A binder for this site had to solve two chemical problems at once. The target, a sensory transduction regulator from Eubacterium, presented a face of β-strands bearing nonpolar side chains mixed with histidine, threonine and arginine, bordered by a loop rich in acidic residues. Covering such a surface means burying hydrocarbon without stranding a charge or a hydrogen-bonding group.

The target sequence: MSILAEALSLQLDKKEIKHSVHGDDKEGVIMMQQLPETKITTTVLFLTEDKTNSVSVRFYNFYKVEEQDKTGNLFFLLNKMNQRYRWGKIVLDGDDIMISMDAIVTPFNIADICVQLTIYGAQIADETYTALEKLKYRL

The starting design, a helical minibinder of 71 residues: RTVLEYPNADIDELVDEGMRRIFEEYPTEEIRNMSREEKLVLAVKVFIAIQEYGPEGKTLDEIIDIVLARL

Predicted complex (target, then binder):
Amino acid sequence: MSILAEALSLQLDKKEIKHSVHGDDKEGVIMMQQLPETKITTTVLFLTEDKTNSVSVRFYNFYKVEEQDKTGNLFFLLNKMNQRYRWGKIVLDGDDIMISMDAIVTPFNIADICVQLTIYGAQIADETYTALEKLKYRL
Amino acid sequence: RTVLEYPNADIDELVDEGMRRIFEEYPTEEIRNMSREEKLVLAVKVFIAIQEYGPEGKTLDEIIDIVLARL
């Protein structure tokens, strides 16, 4: 079992945040997060790695891109948005837009870091959703 | 057996059972060769599908079929 994931899960329990723990070594923590502006419920994965003292925070399930929208304009927009954010990167993974952030952590600070990265990732997800909708509908 | 018919099941147990069935009943080259990270991302996809389709009365096998069709 991951020491980092255990430390995170205990703090999420103290905060009364519903989550689940998965992976062969219980290195993944999954929760749902409502985005503050768009109100979309996204799925957040905290992927821990004890050997490198690291966590990856990933936002899933907030935007699907239809095949006809996979255009040069889409990729140009994603590239421009990726220049805007210091803490996270926006990736097209198949049909899904995903946001990824990584940090070096300890069992002592992982919960505080993950909370902060979740706030940043939720902001990026809201702005990404809005920008992608604007592009799709030429607003 | 639908997701709603699992008495006292929580999301952890349903995801773990879904992952077990995928690896035992669908041993394709892609599934067999998944890294630990890829397996965890697959578990996220199973989690998402259970939340979306379980309330509609889908079985766990039907949910697995949906997840695998999207790989």

Every structure and outcome here came from prediction, so the effects on binding are plausible guesses and were never measured. Each candidate was made from, and compared with, the best design so far, called the reference. All mutations were in the binder.

## Candidate 1: Ala43Phe, Phe47His, Ile48Thr

All three mutations lay in helix 3. Ala43 grazed target His22 and Ile30, Phe47 lay against target Ile30, Met32 and Thr43, and Ile48 met target Thr43 and Asn61. The calculation strongly disfavored the combination. Phe43 pressed on His22 and Ile30, but His47 only brushed Met32, Thr48 kept only Asn61, and helix 1 lost contacts. Lost nonpolar coverage and crowding were both plausible causes.

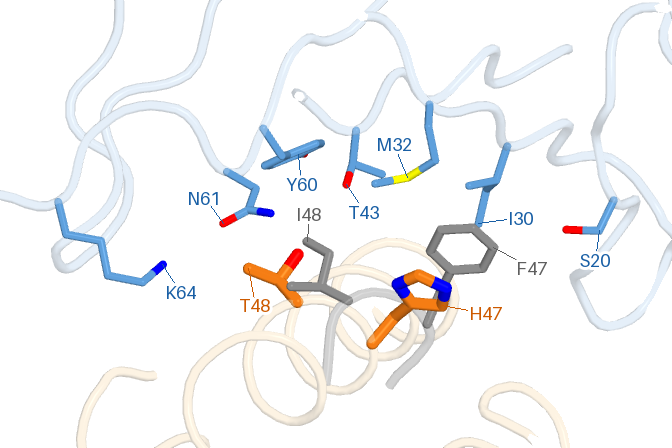
Ile48Thr and Phe47His near target Ile30, Met32, Thr43 and Asn61, with old side chains gray, new ones orange and target residues blue. Only one of the repeated predictions is pictured each time, with dashes for its possible hydrogen bonds; the description keeps to bonds found in a majority of the models.

## Candidate 2: Ile11Asn, Asp12Ser

In helix 1, Ile11 made no steady contact, while Asp12 hydrogen-bonded to target Ser20 and rested against target His22. The modelled interaction got stronger, and this became the reference. Asn11 was also out of contact, and Ser12 only skimmed target Ser20, Val21 and His22. Perhaps the hydrogen bond had not repaid the cost of partly burying a carboxylate, though the mutations were not separated.

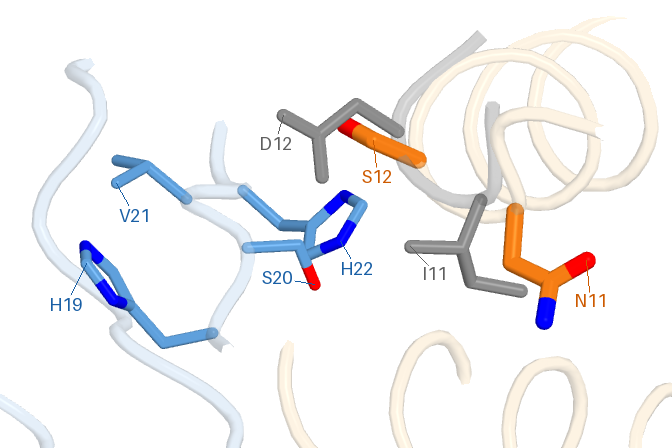
Asp12Ser and Ile11Asn beside target Ser20, Val21 and His22.

## Candidate 3: Ser12Asp, Arg36Glu

Ser12 touched the target lightly, and Arg36, in helix 3, formed a salt bridge with target Asp25. This pair was disfavored by the calculation. Asp12 leaned on target Ser20, while Glu36 faced the like charges of target Asp24, Asp25 and Glu27. Repulsion was a likely reason, though the returning aspartate may have contributed.

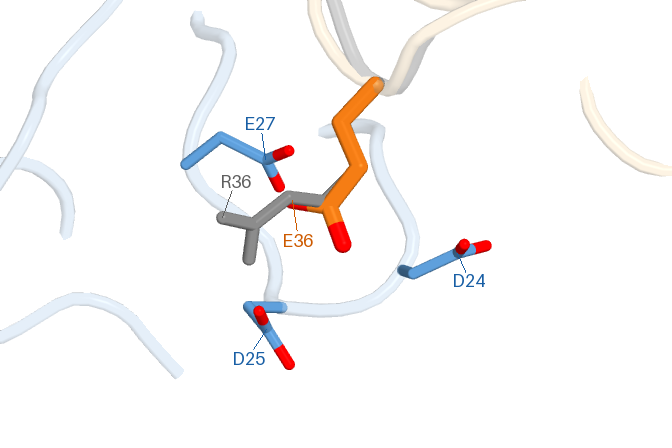
Arg36Glu beside target Asp24, Asp25 and Glu27.

## Candidate 4: Leu40Met, Val41Ala, Arg70Tyr

Leu40 nestled among target His22, Gly23, Glu27, Gly28 and Leu47. Val41 grazed target Arg58 and Tyr60, and Arg70, in helix 4, sat near the like charge of target Lys64. The modelled interaction got weaker. Met40 traded His22 and Gly23 for target Leu45, while Ala41 and Tyr70 held no steady contact. Any relief from repulsion was apparently outweighed by the changes in helix 3.

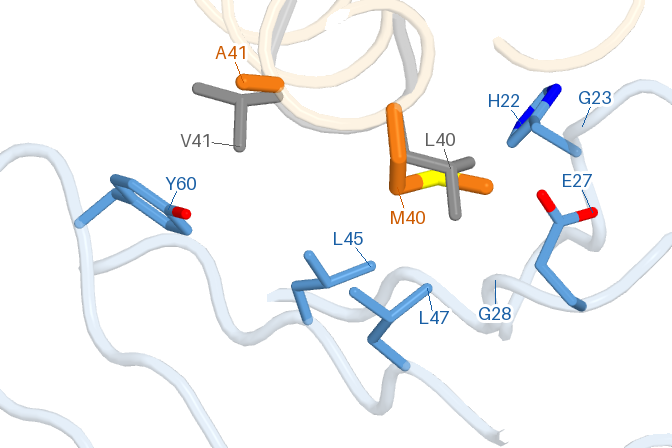
Leu40Met and Val41Ala near target His22, Glu27, Leu45, Leu47 and Tyr60.

## Candidate 5: Ile48Leu

Ile48 rested on target Thr43 and Asn61. Its isomer was heavily disfavored by the calculation. Leu48 kept Asn61 but lost Thr43, suggesting that shape mattered here: leucine branches one carbon farther from the backbone and fills a different space.

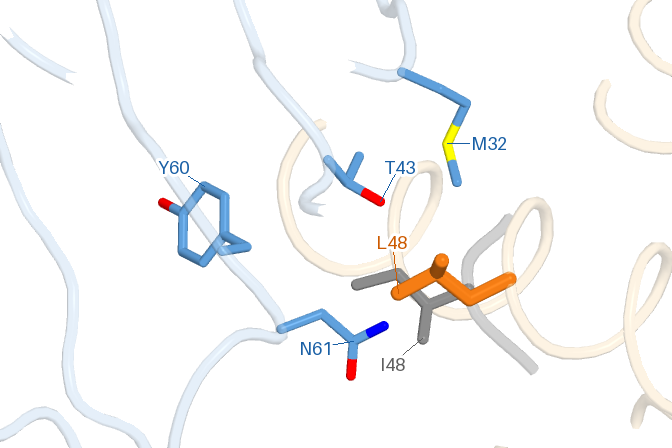
Ile48Leu near target Thr43, Tyr60 and Asn61.

## Candidate 6: Val44Trp

Val44 sat against target Ile30, Leu45 and Tyr60, in the middle of the nonpolar patch. With tryptophan, the modelled interaction became far weaker. The binder could not be placed reliably, probably because the indole was too large for the space.

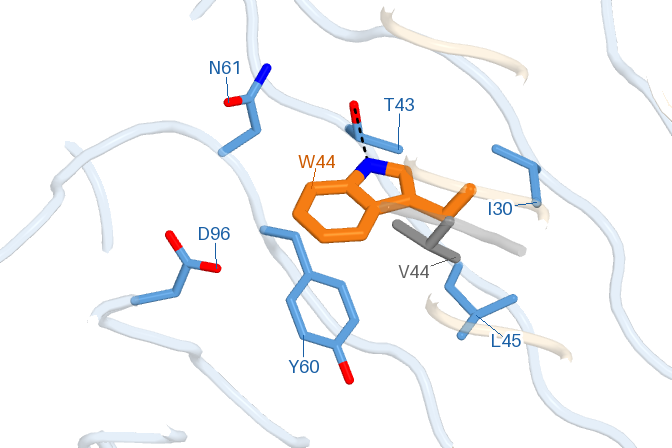
Val44Trp with target Ile30, Leu45 and Tyr60.

## Candidate 7: Ala43Gly

Ala43 made only glancing contact with target Ile30. Removing its methyl group was strongly disfavored by the calculation. Gly43 had no steady partner, and binder Asp16 lost its hydrogen bond to target His22. Glycine may have loosened the helix or left a gap.

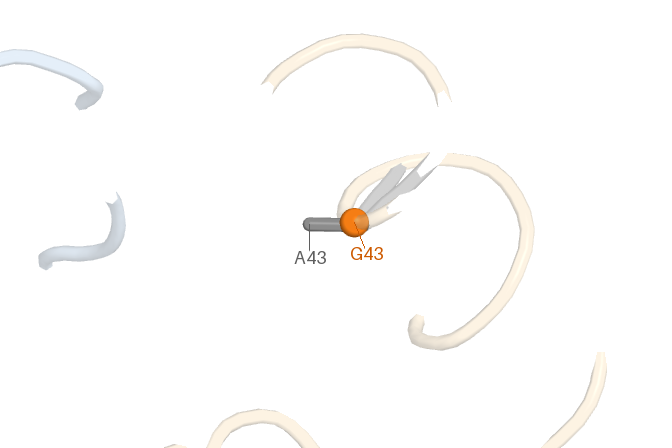
Ala43Gly, with no target residue close enough to be drawn.

## Candidate 8: Leu40Val

Leu40 lay between target Leu47 and the stretch from target His22 to Gly28. The calculation favored valine, which entered the reference. Val40 contacted target Glu27, Leu45 and Leu47, and binder Ala43 now settled against His22. The shorter side chain probably let the helix seat better.

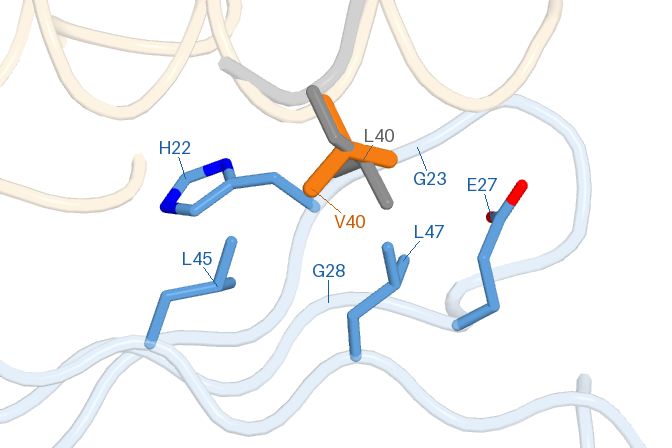
Leu40Val among target His22, Glu27, Leu45 and Leu47.

## Candidate 9: Phe47Ile

The ring of Phe47 spanned target Ile30, Met32 and Thr43. Isoleucine made the modelled interaction weaker. It reached only Ile30, so the patch seemed to need breadth as well as hydrophobicity.

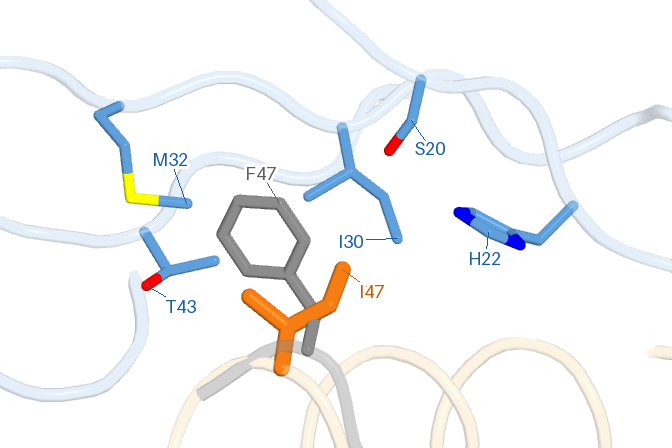
Phe47Ile against target Ile30, Met32 and Thr43.

## Candidate 10: Lys39Arg, Val40Thr, Val41Ala

Lys39 formed a salt bridge with target Asp24, Val40 met target Glu27, Leu45 and Leu47, and Val41 brushed target Arg58 and Tyr60. The modelled interaction got much weaker. Arg39 kept the bridge, Thr40 hydrogen-bonded to Glu27 but left Leu45, and Ala41 only skimmed Tyr60. The binder shifted, possibly because it had lost nonpolar support at positions 40 and 41.

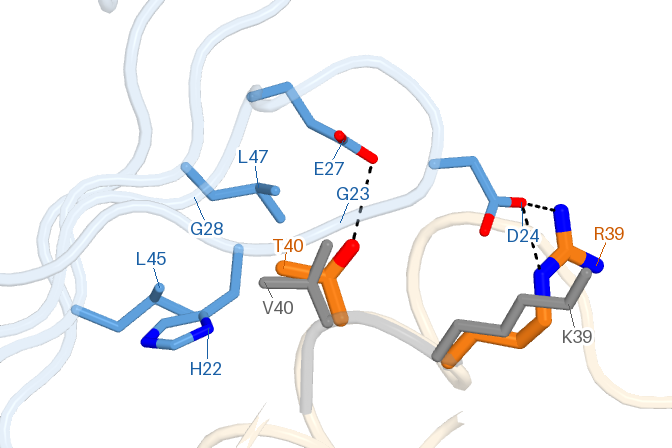
Val40Thr and Lys39Arg near target Asp24, Glu27, Leu45 and Leu47.

## Candidate 11: Val15Asn

Val15, in helix 1, lay against target His22. The calculation disfavored asparagine by a wide margin. Asn15 held no steady contact, the binder moved, and its Asp16 lost the hydrogen bond to His22, which now touched binder Met19. Valine had presumably helped keep that ring aligned with the aspartate.

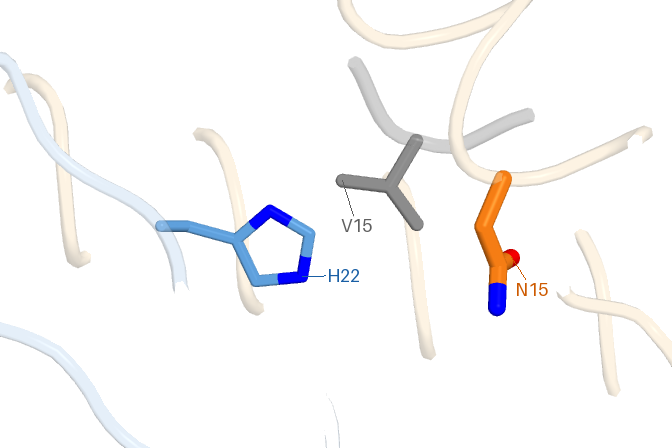
Val15Asn beside target His22.

## Candidate 12: Lys39Leu, Ala43Met, Val44Met

Lys39 paired with target Asp24, Ala43 touched target His22, and Val44 covered target Ile30, Leu45 and Tyr60. Together these mutations left the modelled interaction far weaker. No dependable binding arrangement emerged. Lost charge and added bulk could each have been responsible.

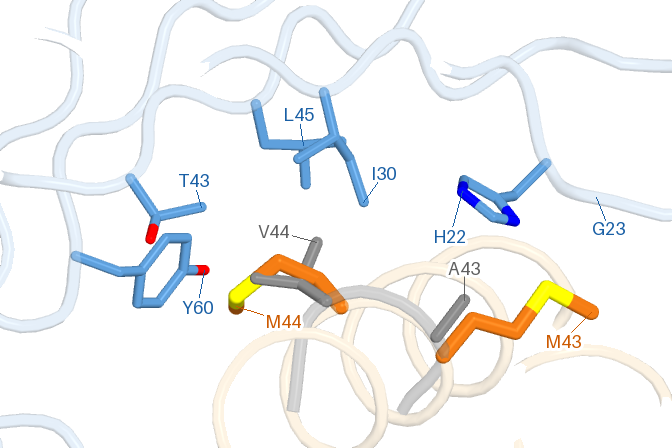
Val44Met and Ala43Met with target His22, Ile30, Leu45 and Tyr60.

## Candidate 13: Glu37Lys, Lys39Leu, Ile48Ser

Glu37, in helix 3, bridged to target Arg58 and leaned on target Leu47. Lys39 paired with target Asp24, and Ile48 met target Thr43 and Asn61. The set was strongly disfavored by the calculation. In a shifted complex, Lys37 paired with target Glu49, Leu39 had no steady partner, and Ser48 hydrogen-bonded to Thr43. The new polar contacts apparently could not replace the original bridges and the isoleucine's bulk.

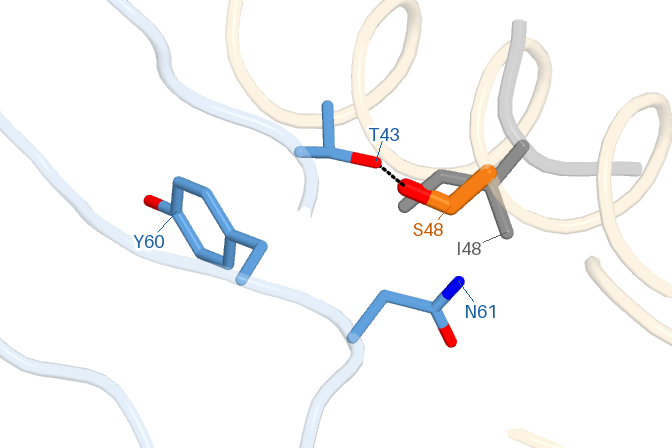
Ile48Ser near target Thr43, Tyr60 and Asn61.

## Candidate 14: Asp16Ser, Arg36Lys, Ile48Tyr

Asp16 hydrogen-bonded to target His22, Arg36 bridged to target Asp25 and Glu27, and Ile48 lay on target Thr43 and Asn61. The modelled interaction weakened. Ser16 merely grazed His22 and Lys36 kept only Asp25, although Tyr48 added contact with target Tyr60 and a hydrogen bond to target Asp96. Losing the bond to His22 may have been costly, but no mutation was isolated.

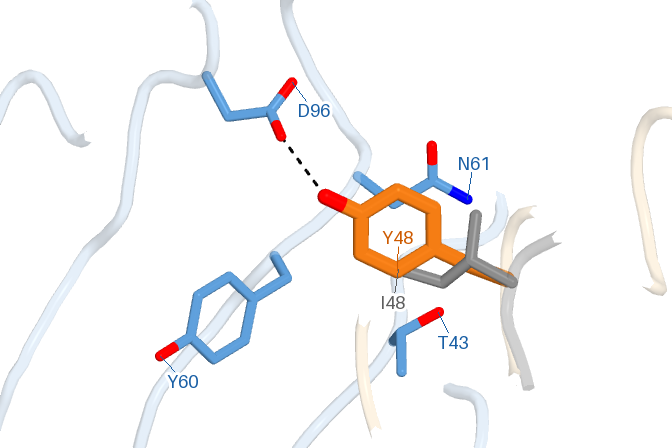
Ile48Tyr with target Thr43, Tyr60, Asn61 and Asp96.

## Candidate 15: Val40Asn, Val41Ile

Val40 contacted target Glu27, Leu45 and Leu47, while Val41 lightly touched target Arg58 and Tyr60. The calculation disfavored this pair. Ile41 behaved much like valine, whereas Asn40 hydrogen-bonded to Glu27 and left Leu45, and binder Ala43 came away from target His22. As with threonine, a polar group at position 40 seemed a poor trade for nonpolar contact.

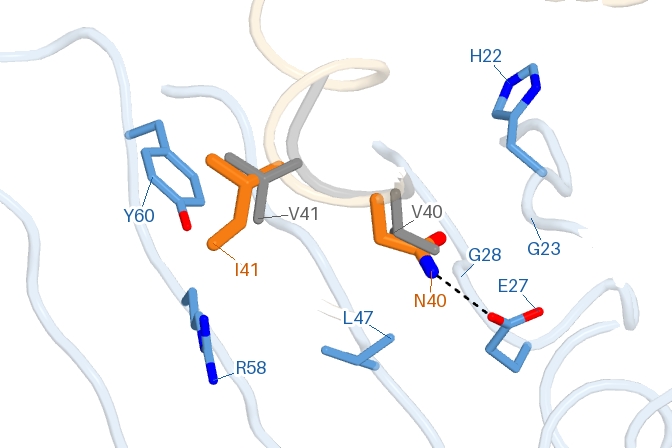
Val40Asn and Val41Ile near target Glu27, Leu47, Arg58 and Tyr60.

## Candidate 16: Val44Arg

Val44 was flanked by target Ile30, Leu45 and Tyr60. Arginine weakened the modelled interaction greatly. The prediction found no convincing placement, as with tryptophan and the methionine-containing set. Excess size was the likely common factor, here compounded by charge on a nonpolar patch.

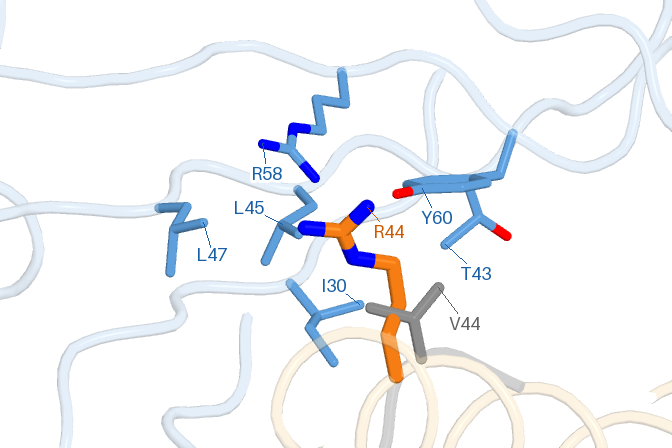
Val44Arg laid onto the earlier design's pose, near target Ile30, Leu45, Arg58 and Tyr60.

## Candidate 17: Ala43Leu

The methyl group of Ala43 rested on target His22. Leucine was sharply disfavored by the calculation. It still touched His22, but the binder moved, bringing its Thr2 and Leu4 onto other target residues. Since glycine had also fared badly, the space seemed suited to about one methyl group.

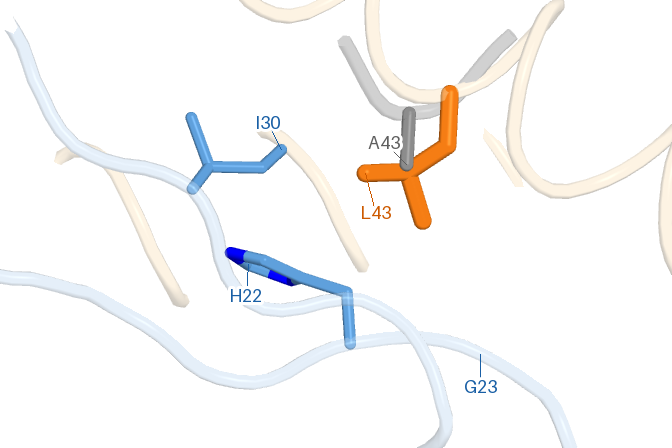
Ala43Leu beside target His22, Gly23 and Ile30.

## Candidate 18: Val41Ala

Val41 only brushed target Arg58 and Tyr60. With this mutation alone, the modelled interaction got much weaker. Ala41 made no steady contact and the binder shifted. Such light contacts hardly explained so large an effect, but it suggested that this mutation had also burdened candidates 4 and 10.

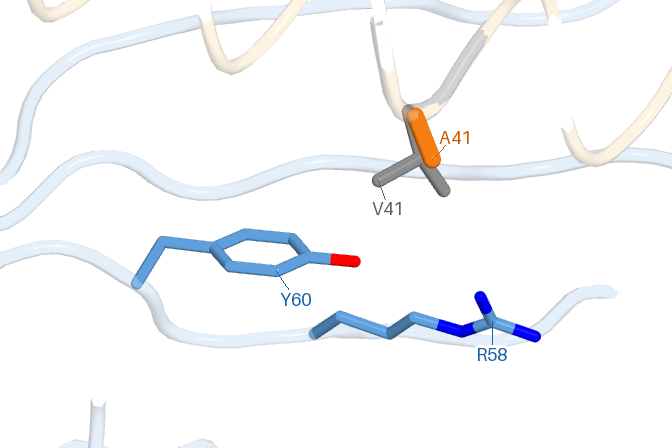
Val41Ala near target Arg58 and Tyr60.

## Candidate 19: Asn11Ile, Arg36Lys, Glu56Lys

Neither Asn11 nor Glu56, in helix 3, steadily touched the target, while Arg36 bridged to target Asp25 and Glu27. The calculation favored this candidate, making it the reference. Lys36 kept the bridge to Asp25, and Ile11 and Lys56 stayed out of contact. The contacts did not explain the gain, though a more positive binder might have suited the acidic target.

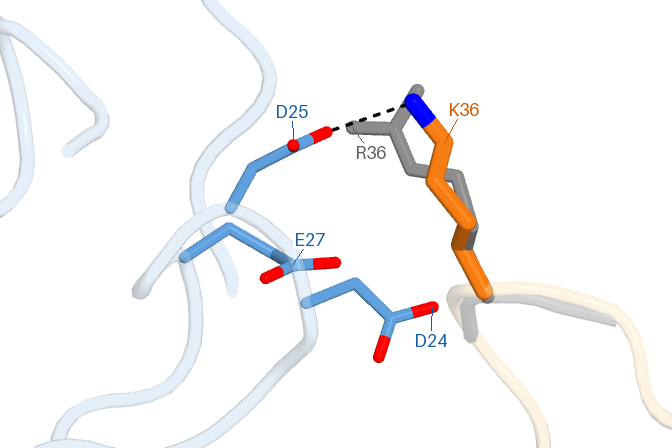
Arg36Lys beside target Asp24, Asp25 and Glu27.

## What the target asked for

Candidate 19 was the best design overall: RTVLEYPNADISELVDEGMRRIFEEYPTEEIRNMSKEEKVVLAVKVFIAIQEYGPKGKTLDEIIDIVLARL

It carried Asp12Ser, Arg36Lys, Leu40Val and Glu56Lys, with position 11 back at isoleucine. Its interface was confidently predicted, and its modelled interaction was far stronger than that of the starting design.

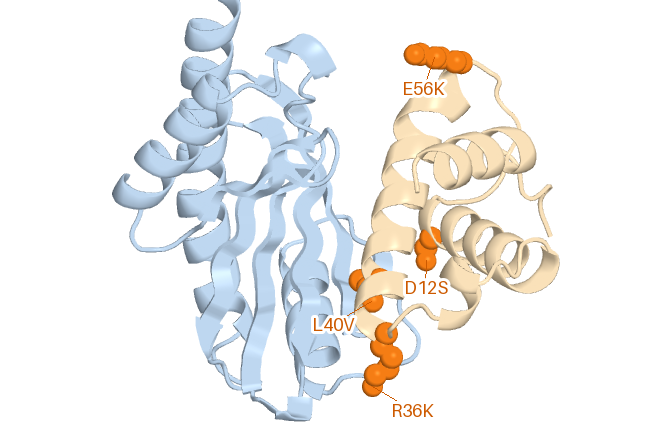
The final complex, with the target pale blue, the binder pale orange and side chains that differ from the start shown as orange spheres.

The predictions favored a closely fitted nonpolar face on helix 3. Compact Val40 and Val44 covered the area around target Leu45, Ala43 fitted beside target His22, the broad ring of Phe47 spanned target Ile30, Met32 and Thr43, and β-branched Ile48 met target Thr43 and Asn61. Val41 mattered despite its light contacts.

Around this face, the favored designs kept positive charges at 36 and 39 for the target's acidic loop, and Glu37 for target Arg58. Helix 1 held target His22 with nonpolar Val15 and hydrogen-bonding Asp16, with a small, neutral serine at 12. Several of these polar preferences rested only on combined mutations.

The predictions argued against extra bulk at 43 or 44, against trimming 41, 43 or 47, and against leucine at 48 or asparagine at 15. More tentatively, they disfavored a negative charge at 36 and polar side chains at 40 or 48, even when those made new hydrogen bonds.